Side-chain changes in a minibinder against a Txe/YoeB family toxin

The target was a Txe/YoeB family addiction module toxin from an uncultured Succinatimonas species, possibly a single domain of the protein.

Target sequence: MMKIWSPKAWKDYENWIDTDIKTVKRINKLLKDIERCAPGSPTVGKAEKLKYSNQGLLSIRIDKKNRLIYRIEQEGLYIISCCGHYD

The starting minibinder had 69 residues: SLLLVLLQQAMIDGAEAEFARESREHRRRRRRRGEGSEDEDEDEMDEEEQRIMTRVLRSPRAAFRRAAQ

Folding the sequences together gives this model.
Amino acid sequence: MMKIWSPKAWKDYENWIDTDIKTVKRINKLLKDIERCAPGSPTVGKAEKLKYSNQGLLSIRIDKKNRLIYRIEQEGLYIISCCGHYD
Amino acid sequence: SLLLVLLQQAMIDGAEAEFARESREHRRRRRRRGEGSEDEDEDEMDEEEQRIMTRVLRSPRAAFRRAAQ
Repeated sequence: MMKIWSPKAWKDYENWIDTDIKTVKRINKLLKDIERCAPGSPTVGKAEKLKYSNQGLLSIRIDKKNRLIYRIEQEGLYIISCCGHYD
Repeated sequence: SLLLVLLQQAMIDGAEAEFARESREHRRRRRRRGEGSEDEDEDEMDEEEQRIMTRVLRSPRAAFRRAAQ
């Protein structure tokens, strides 16, 4: 599955490379799980729809303070953000 | 652009492949020394694995791909 990073998401990811390798590994694992995902996966089953979005955005937990925001389309996995909380 | 998407994916996929190879060898050596167990969480990194991941992600090749953005 092709991964399409928004400008923000890529900046977030690069910032994690520079500051917290454990978070990078967590993000990479989440993306692998999403790609393999049957909808019943424990990881993907914890994804939440963002209530105020018509775009089908999903949020899954990276850690206490950070979420992975993404959308699945036919052509690929769109990664919208991987730093910060959706509130 | 399609080129940017492919460069980003190549950087991440290449880094993960290098990490997996070195991490597997590192874990095999730990088990031989009796320092690890078969029930370890493969997704949690010990200190050596963190050094490996740091090296593969911050390599000159990875830095070049980030700068091409």

The site ran from the target's M2 through a short strand onto a helical surface. It offered aromatic W5, W10 and Y13, aliphatic I17, I21 and V24, acidic E14 and D18, and several lysines. The binder met it with two helices and the loop between them.

All structures and changes in binding described here were predicted, not measured. Each variant was made from the best design so far, the parent, and compared with it. Changes always refer to binder positions.

The first variant, L to V at position 2, was computed to be neutral. The leucine, at the start of the first helix, had only grazed the target's M2, and valine made no steady contact. There was apparently little to lose, and the parent stayed.

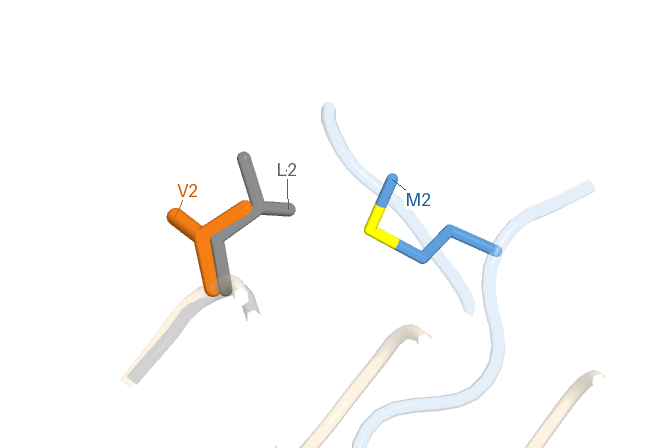
L to V at position 2 beside target M2, with the old side chain gray, the new one orange and target residues blue. Each close-up shows one of several predicted models, with close polar atoms joined by dashes; the text goes by what most predictions agree on, which may be fewer bonds.

Changing L to F at position 57, in the second helix, was computed to be favorable. Both side chains lay against the target's I17 and V24, but the larger ring probably covered this hydrophobic patch more fully. The binder's M53 also gained contact with target V24 and K25, while its E16 lost a salt bridge to K25. This variant became the parent.

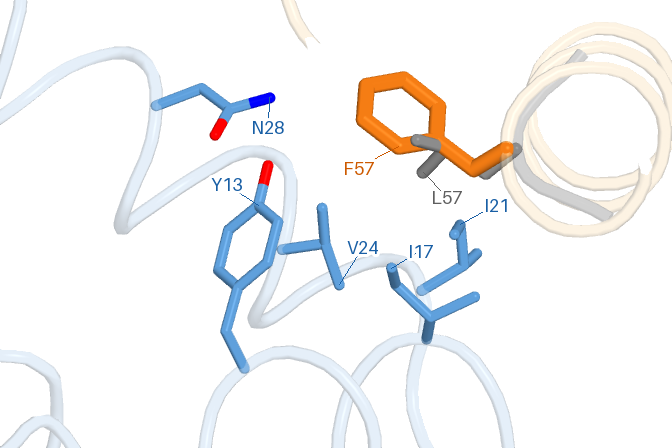
L to F at position 57, with target Y13, I17, I21, V24 and N28.

V to I at position 5 made no appreciable computed difference and was not kept. Both branched side chains rested on the target's M2 and I4, and the extra carbon found no new partner.

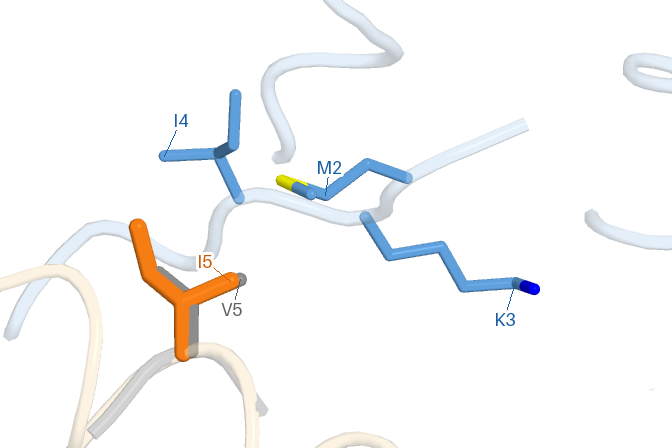
V to I at position 5, with target M2, K3 and I4.

With S to T at position 37, the computed result was again neutral. Neither residue had a steady target contact from this loop position, so the added methyl had no evident role. Serine stayed.

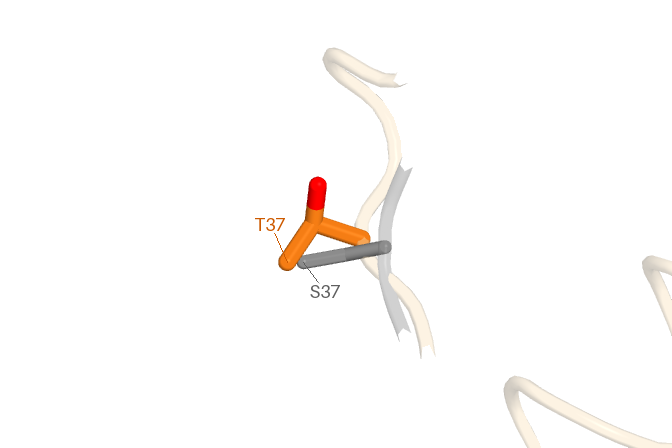
S to T at position 37, with no target residue close enough to show.

The next variant combined Q to S at position 8, I to T at 12 and E to G at 16, and was computed to be strongly unfavorable. No reliable bound arrangement emerged. In the parent, these first-helix residues had made a strip of contacts: Q8 on target W10, I12 against W5, W10 and Y13, and E16 hydrogen bonded to N28 and salt bridged to K32. Smaller side chains would cover less surface, and glycine can weaken a helix, but no single change could be blamed. The set was dropped.

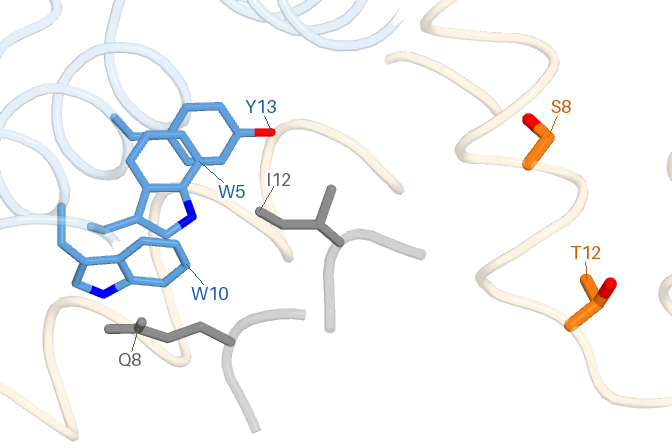
I to T at 12 and Q to S at 8, overlaid on the parent's pose near target W5, W10 and Y13.

I to K at position 12, F to A at 19 and F to H at 57 were together computed to be very unfavorable, and were discarded. The complex could not be modelled with confidence. The binder's F19 had only brushed target K25, but I12 and F57 had each occupied a hydrophobic patch. A charge on one patch and a polar ring on the other were plausible causes, though their effects were not separated.

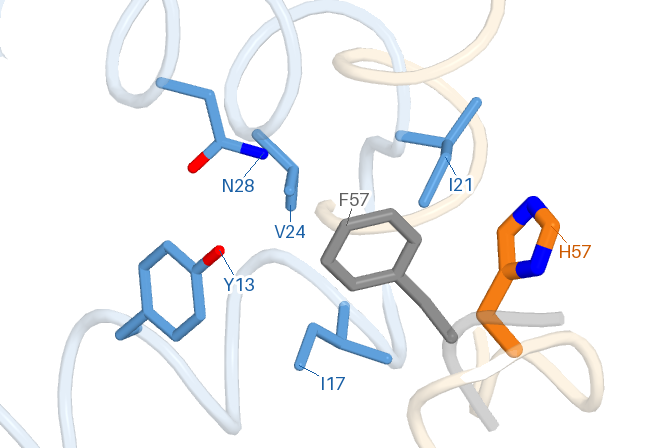
F to H at 57, overlaid on the parent's pose near target Y13, I17, I21, V24 and N28.

E to P at position 42 came out computationally neutral. Both residues made only glancing contact with the target's K25. The loop seemed to accept proline's restricted backbone without benefiting, and the parent was retained.

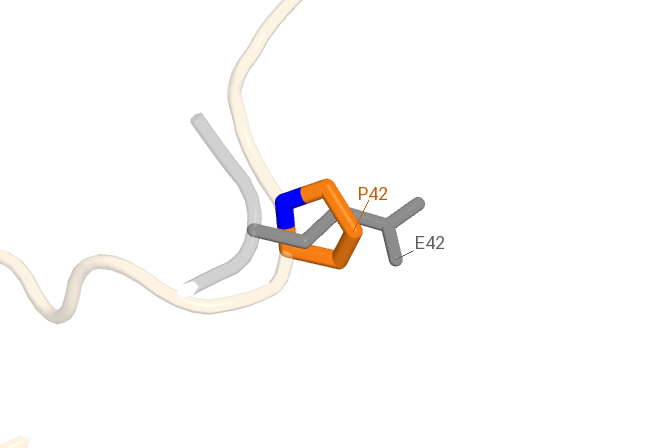
E to P at position 42, with no target residue near enough to draw.

For Q to E at position 50, the computed effect was negligible. Glutamine, in the second helix, had lain against the target's I21 and K22. Glutamate formed a salt bridge with K22 but lost I21. An exposed ion pair often yields little because both charges are already well solvated, which may explain the tie. Glutamine stayed.

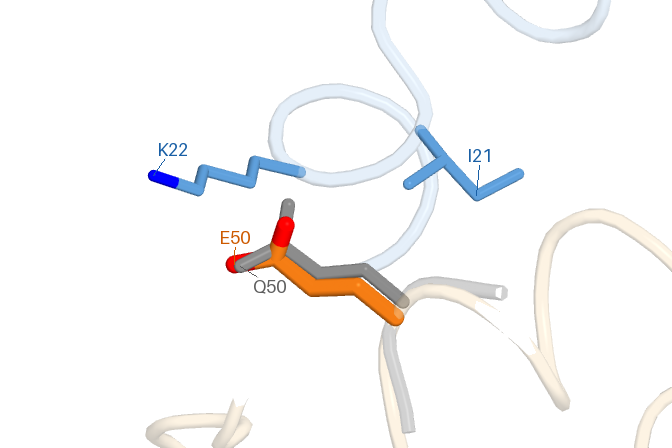
Q to E at position 50, with target I21 and K22.

A variant carrying Q to N at position 8, E to A at 16 and F to V at 57 was computed to be highly unfavorable. Its placement on the target was uncertain. It shortened the side chains that had reached target W10, the N28 and K32 pair, and the I17 and V24 patch, so any of these could have mattered. None of the changes was kept.

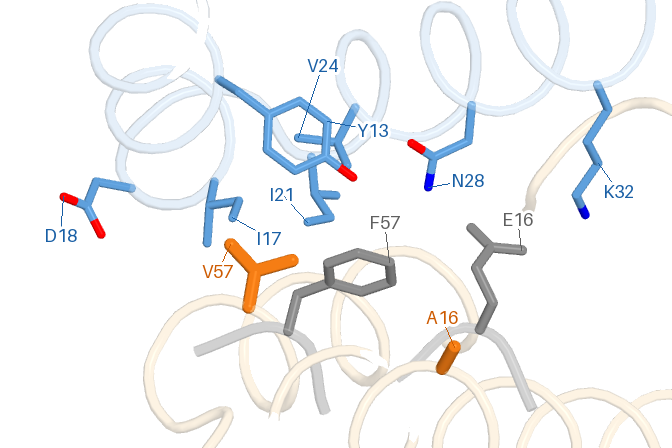
F to V at 57 and E to A at 16, overlaid on the parent's pose near target I17, V24, N28 and K32.

F to V at position 57 on its own was computed to be strongly unfavorable, again with no trustworthy bound model. This change was therefore enough to account for the preceding result. Valine is hydrophobic but probably too short to span the target's I17 and V24, and it suits a helix less well. Phenylalanine remained.

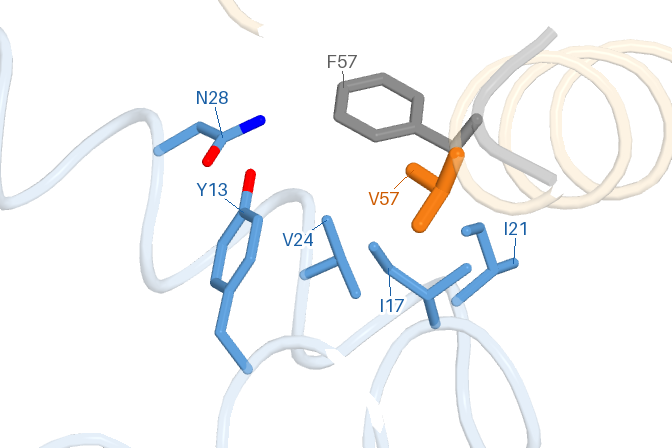
F to V at 57, overlaid on the parent's pose near target Y13, I17, I21, V24 and N28.

Combining F to Y at position 19, I to L at 52 and F to L at 57 was computed to be unfavorable. Position 19 still only skimmed target K25, and 52 had no steady contact either way. Leucine at 57 kept target I17 but lost V24, as did the binder's M53. The binder's T54 gained target I21, and its R58 traded hydrogen bonds to the target backbone for a salt bridge with D18. Losing the ring was the likeliest cause, given the earlier single change at 57. The parent stood.

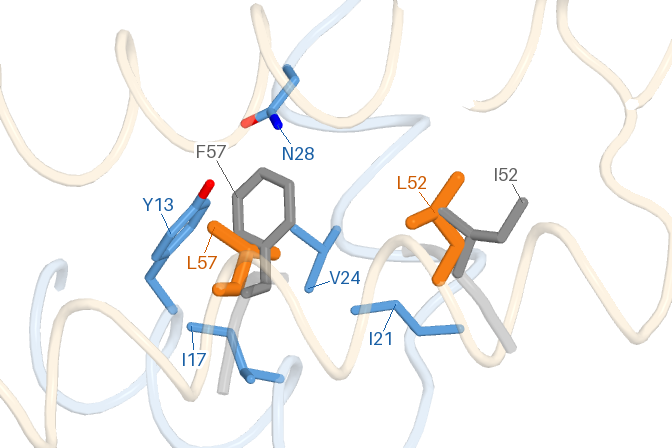
F to L at 57 and I to L at 52, with target Y13, I17, I21, V24 and N28.

Q to S at position 50 was computed to be neither favorable nor unfavorable. Serine hardly reached the target's I21 and K22, suggesting that glutamine's packing there contributed little. It was not carried forward.

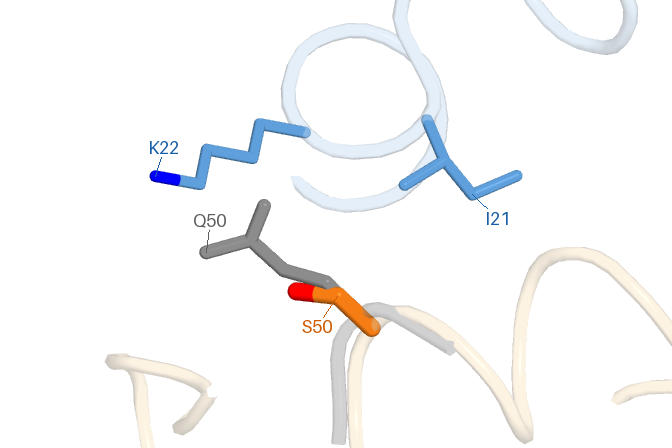
Q to S at position 50, with target I21 and K22.

Replacing R with Q at position 58 left predicted binding about level. Arginine had hydrogen bonded to the backbone of target I17 and D18, and glutamine kept only the bond to I17. The binder's L6 and Q8 picked up target M2 and W5, while its L2 lost M2. The positive charge seemed dispensable, but arginine stayed.

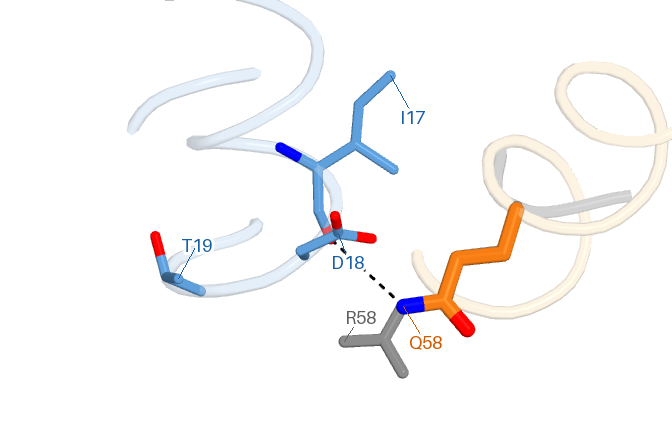
R to Q at position 58, with target I17, D18 and T19.

E to V at position 25, R to I at 31 and P to H at 60 were jointly computed to be favorable. None of these positions had a steady target contact before or after. Elsewhere, the binder's Q8 gained target W5, and its R58 swapped its backbone bonds and packing for a salt bridge with D18. Removing a proline might have regularized the second helix, but the contacts did not explain the gain and no change was isolated. All three passed into the new parent.

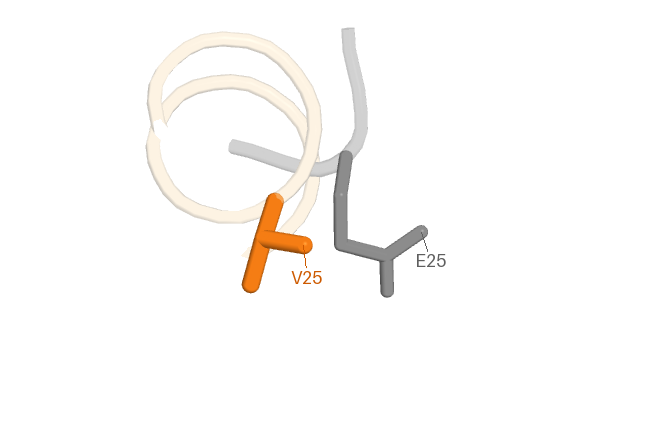
E to V at position 25, with no target residue within drawing range.

A neutral result was computed for E to A at position 16, F to Y at 19 and R to M at 61. Alanine gave up target N28 and K32, while position 19 remained marginal. In the second helix, arginine had bonded to the backbone of target E14 and paired with D18. Methionine lost those links, kept the packing on E14 and I17, and added W10. The backbone of binder E42 also gained a hydrogen bond to target K25. Gains may have offset losses, and the parent was unchanged.

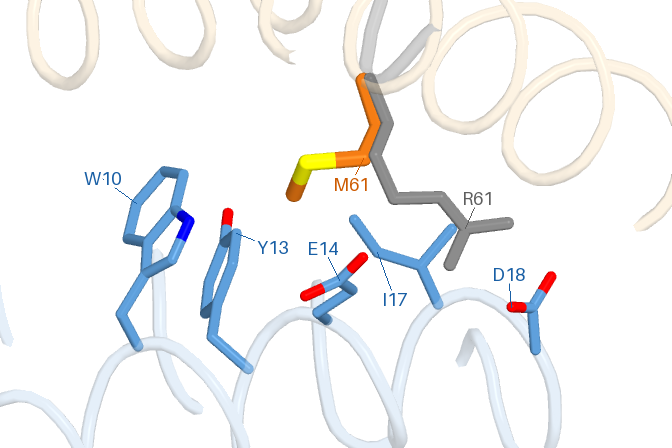
R to M at position 61, with target W10, Y13, E14, I17 and D18.

Changing I to M at position 12, R to T at 58 and R to F at 65 gave no clear computed shift. Methionine kept the contacts with target W5, W10 and Y13, as suits another sizeable hydrophobic residue. The salt bridges from 58 to target D18 and from 65 to target E14 both disappeared, suggesting that neither was essential in this combination. The set was not adopted.

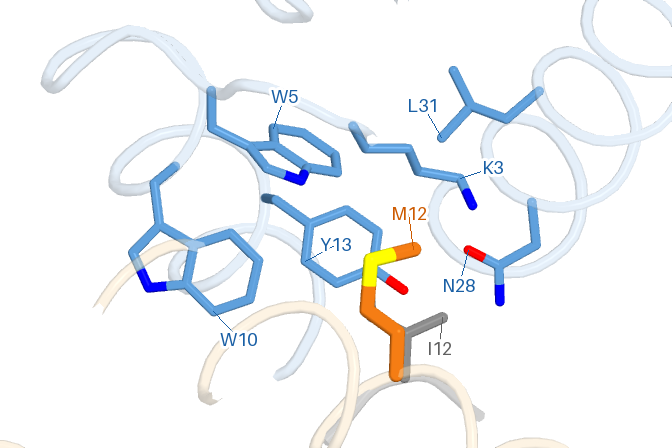
I to M at position 12, with target residues including W5, W10 and Y13.

R to K at position 61 was computed to be neutral. Lysine, also long and positive, reproduced the backbone bond to target E14, the packing on E14 and I17, and the salt bridge with D18. The binder's R58 gained a bond to the backbone of target D18, and its M45 lost target I21. Arginine was retained.

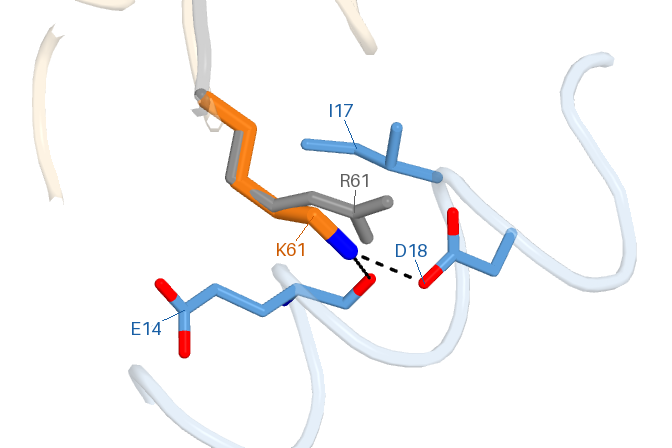
R to K at position 61, with target E14, I17 and D18.

The best design overall carried F57, V25, I31 and H60. It was computed to be much more favorable than the start, with a confidently predicted interface.

Final sequence: SLLLVLLQQAMIDGAEAEFARESRVHRRRRIRRGEGSEDEDEDEMDEEEQRIMTRVFRSHRAAFRRAAQ

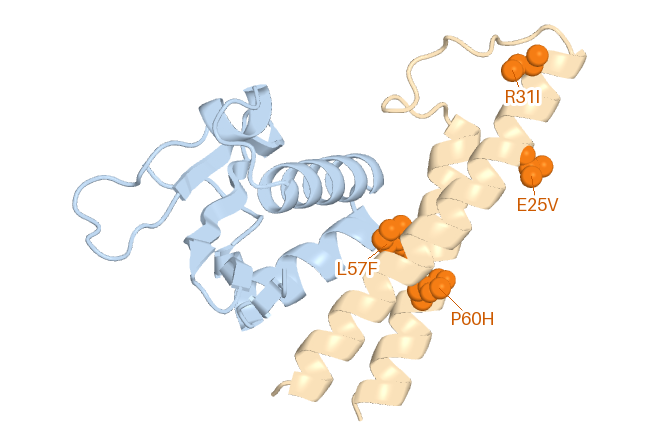
The final complex, with the target pale blue, the binder pale orange and side chains that differ from the start as orange spheres.

For this target, the predictions favored hydrophobic coverage of two patches. The clearest preference was a large nonpolar ring at binder position 57 over target I17 and V24, with binder M53 alongside on I21, V24 and K25. Phenylalanine beat leucine, and valine was strongly disfavored. At the target's W5, W10 and Y13 cluster, isoleucine or methionine at binder position 12 appeared suitable, supported in the final model by binder Q8, M11 and F64. The predictions argued against small or polar residues at 57 and, less directly, at 12, where they appeared only in combinations.

The surrounding polar contacts looked more negotiable. Binder position 61 accepted either arginine or lysine facing target E14 and D18, while the charged contacts from 16, 58 and 65 could be lost in some variants without a net predicted cost. Adding a salt bridge at 50 brought no predicted gain. The favored combination at 25, 31 and 60 suggested that positions away from the interface also deserved attention.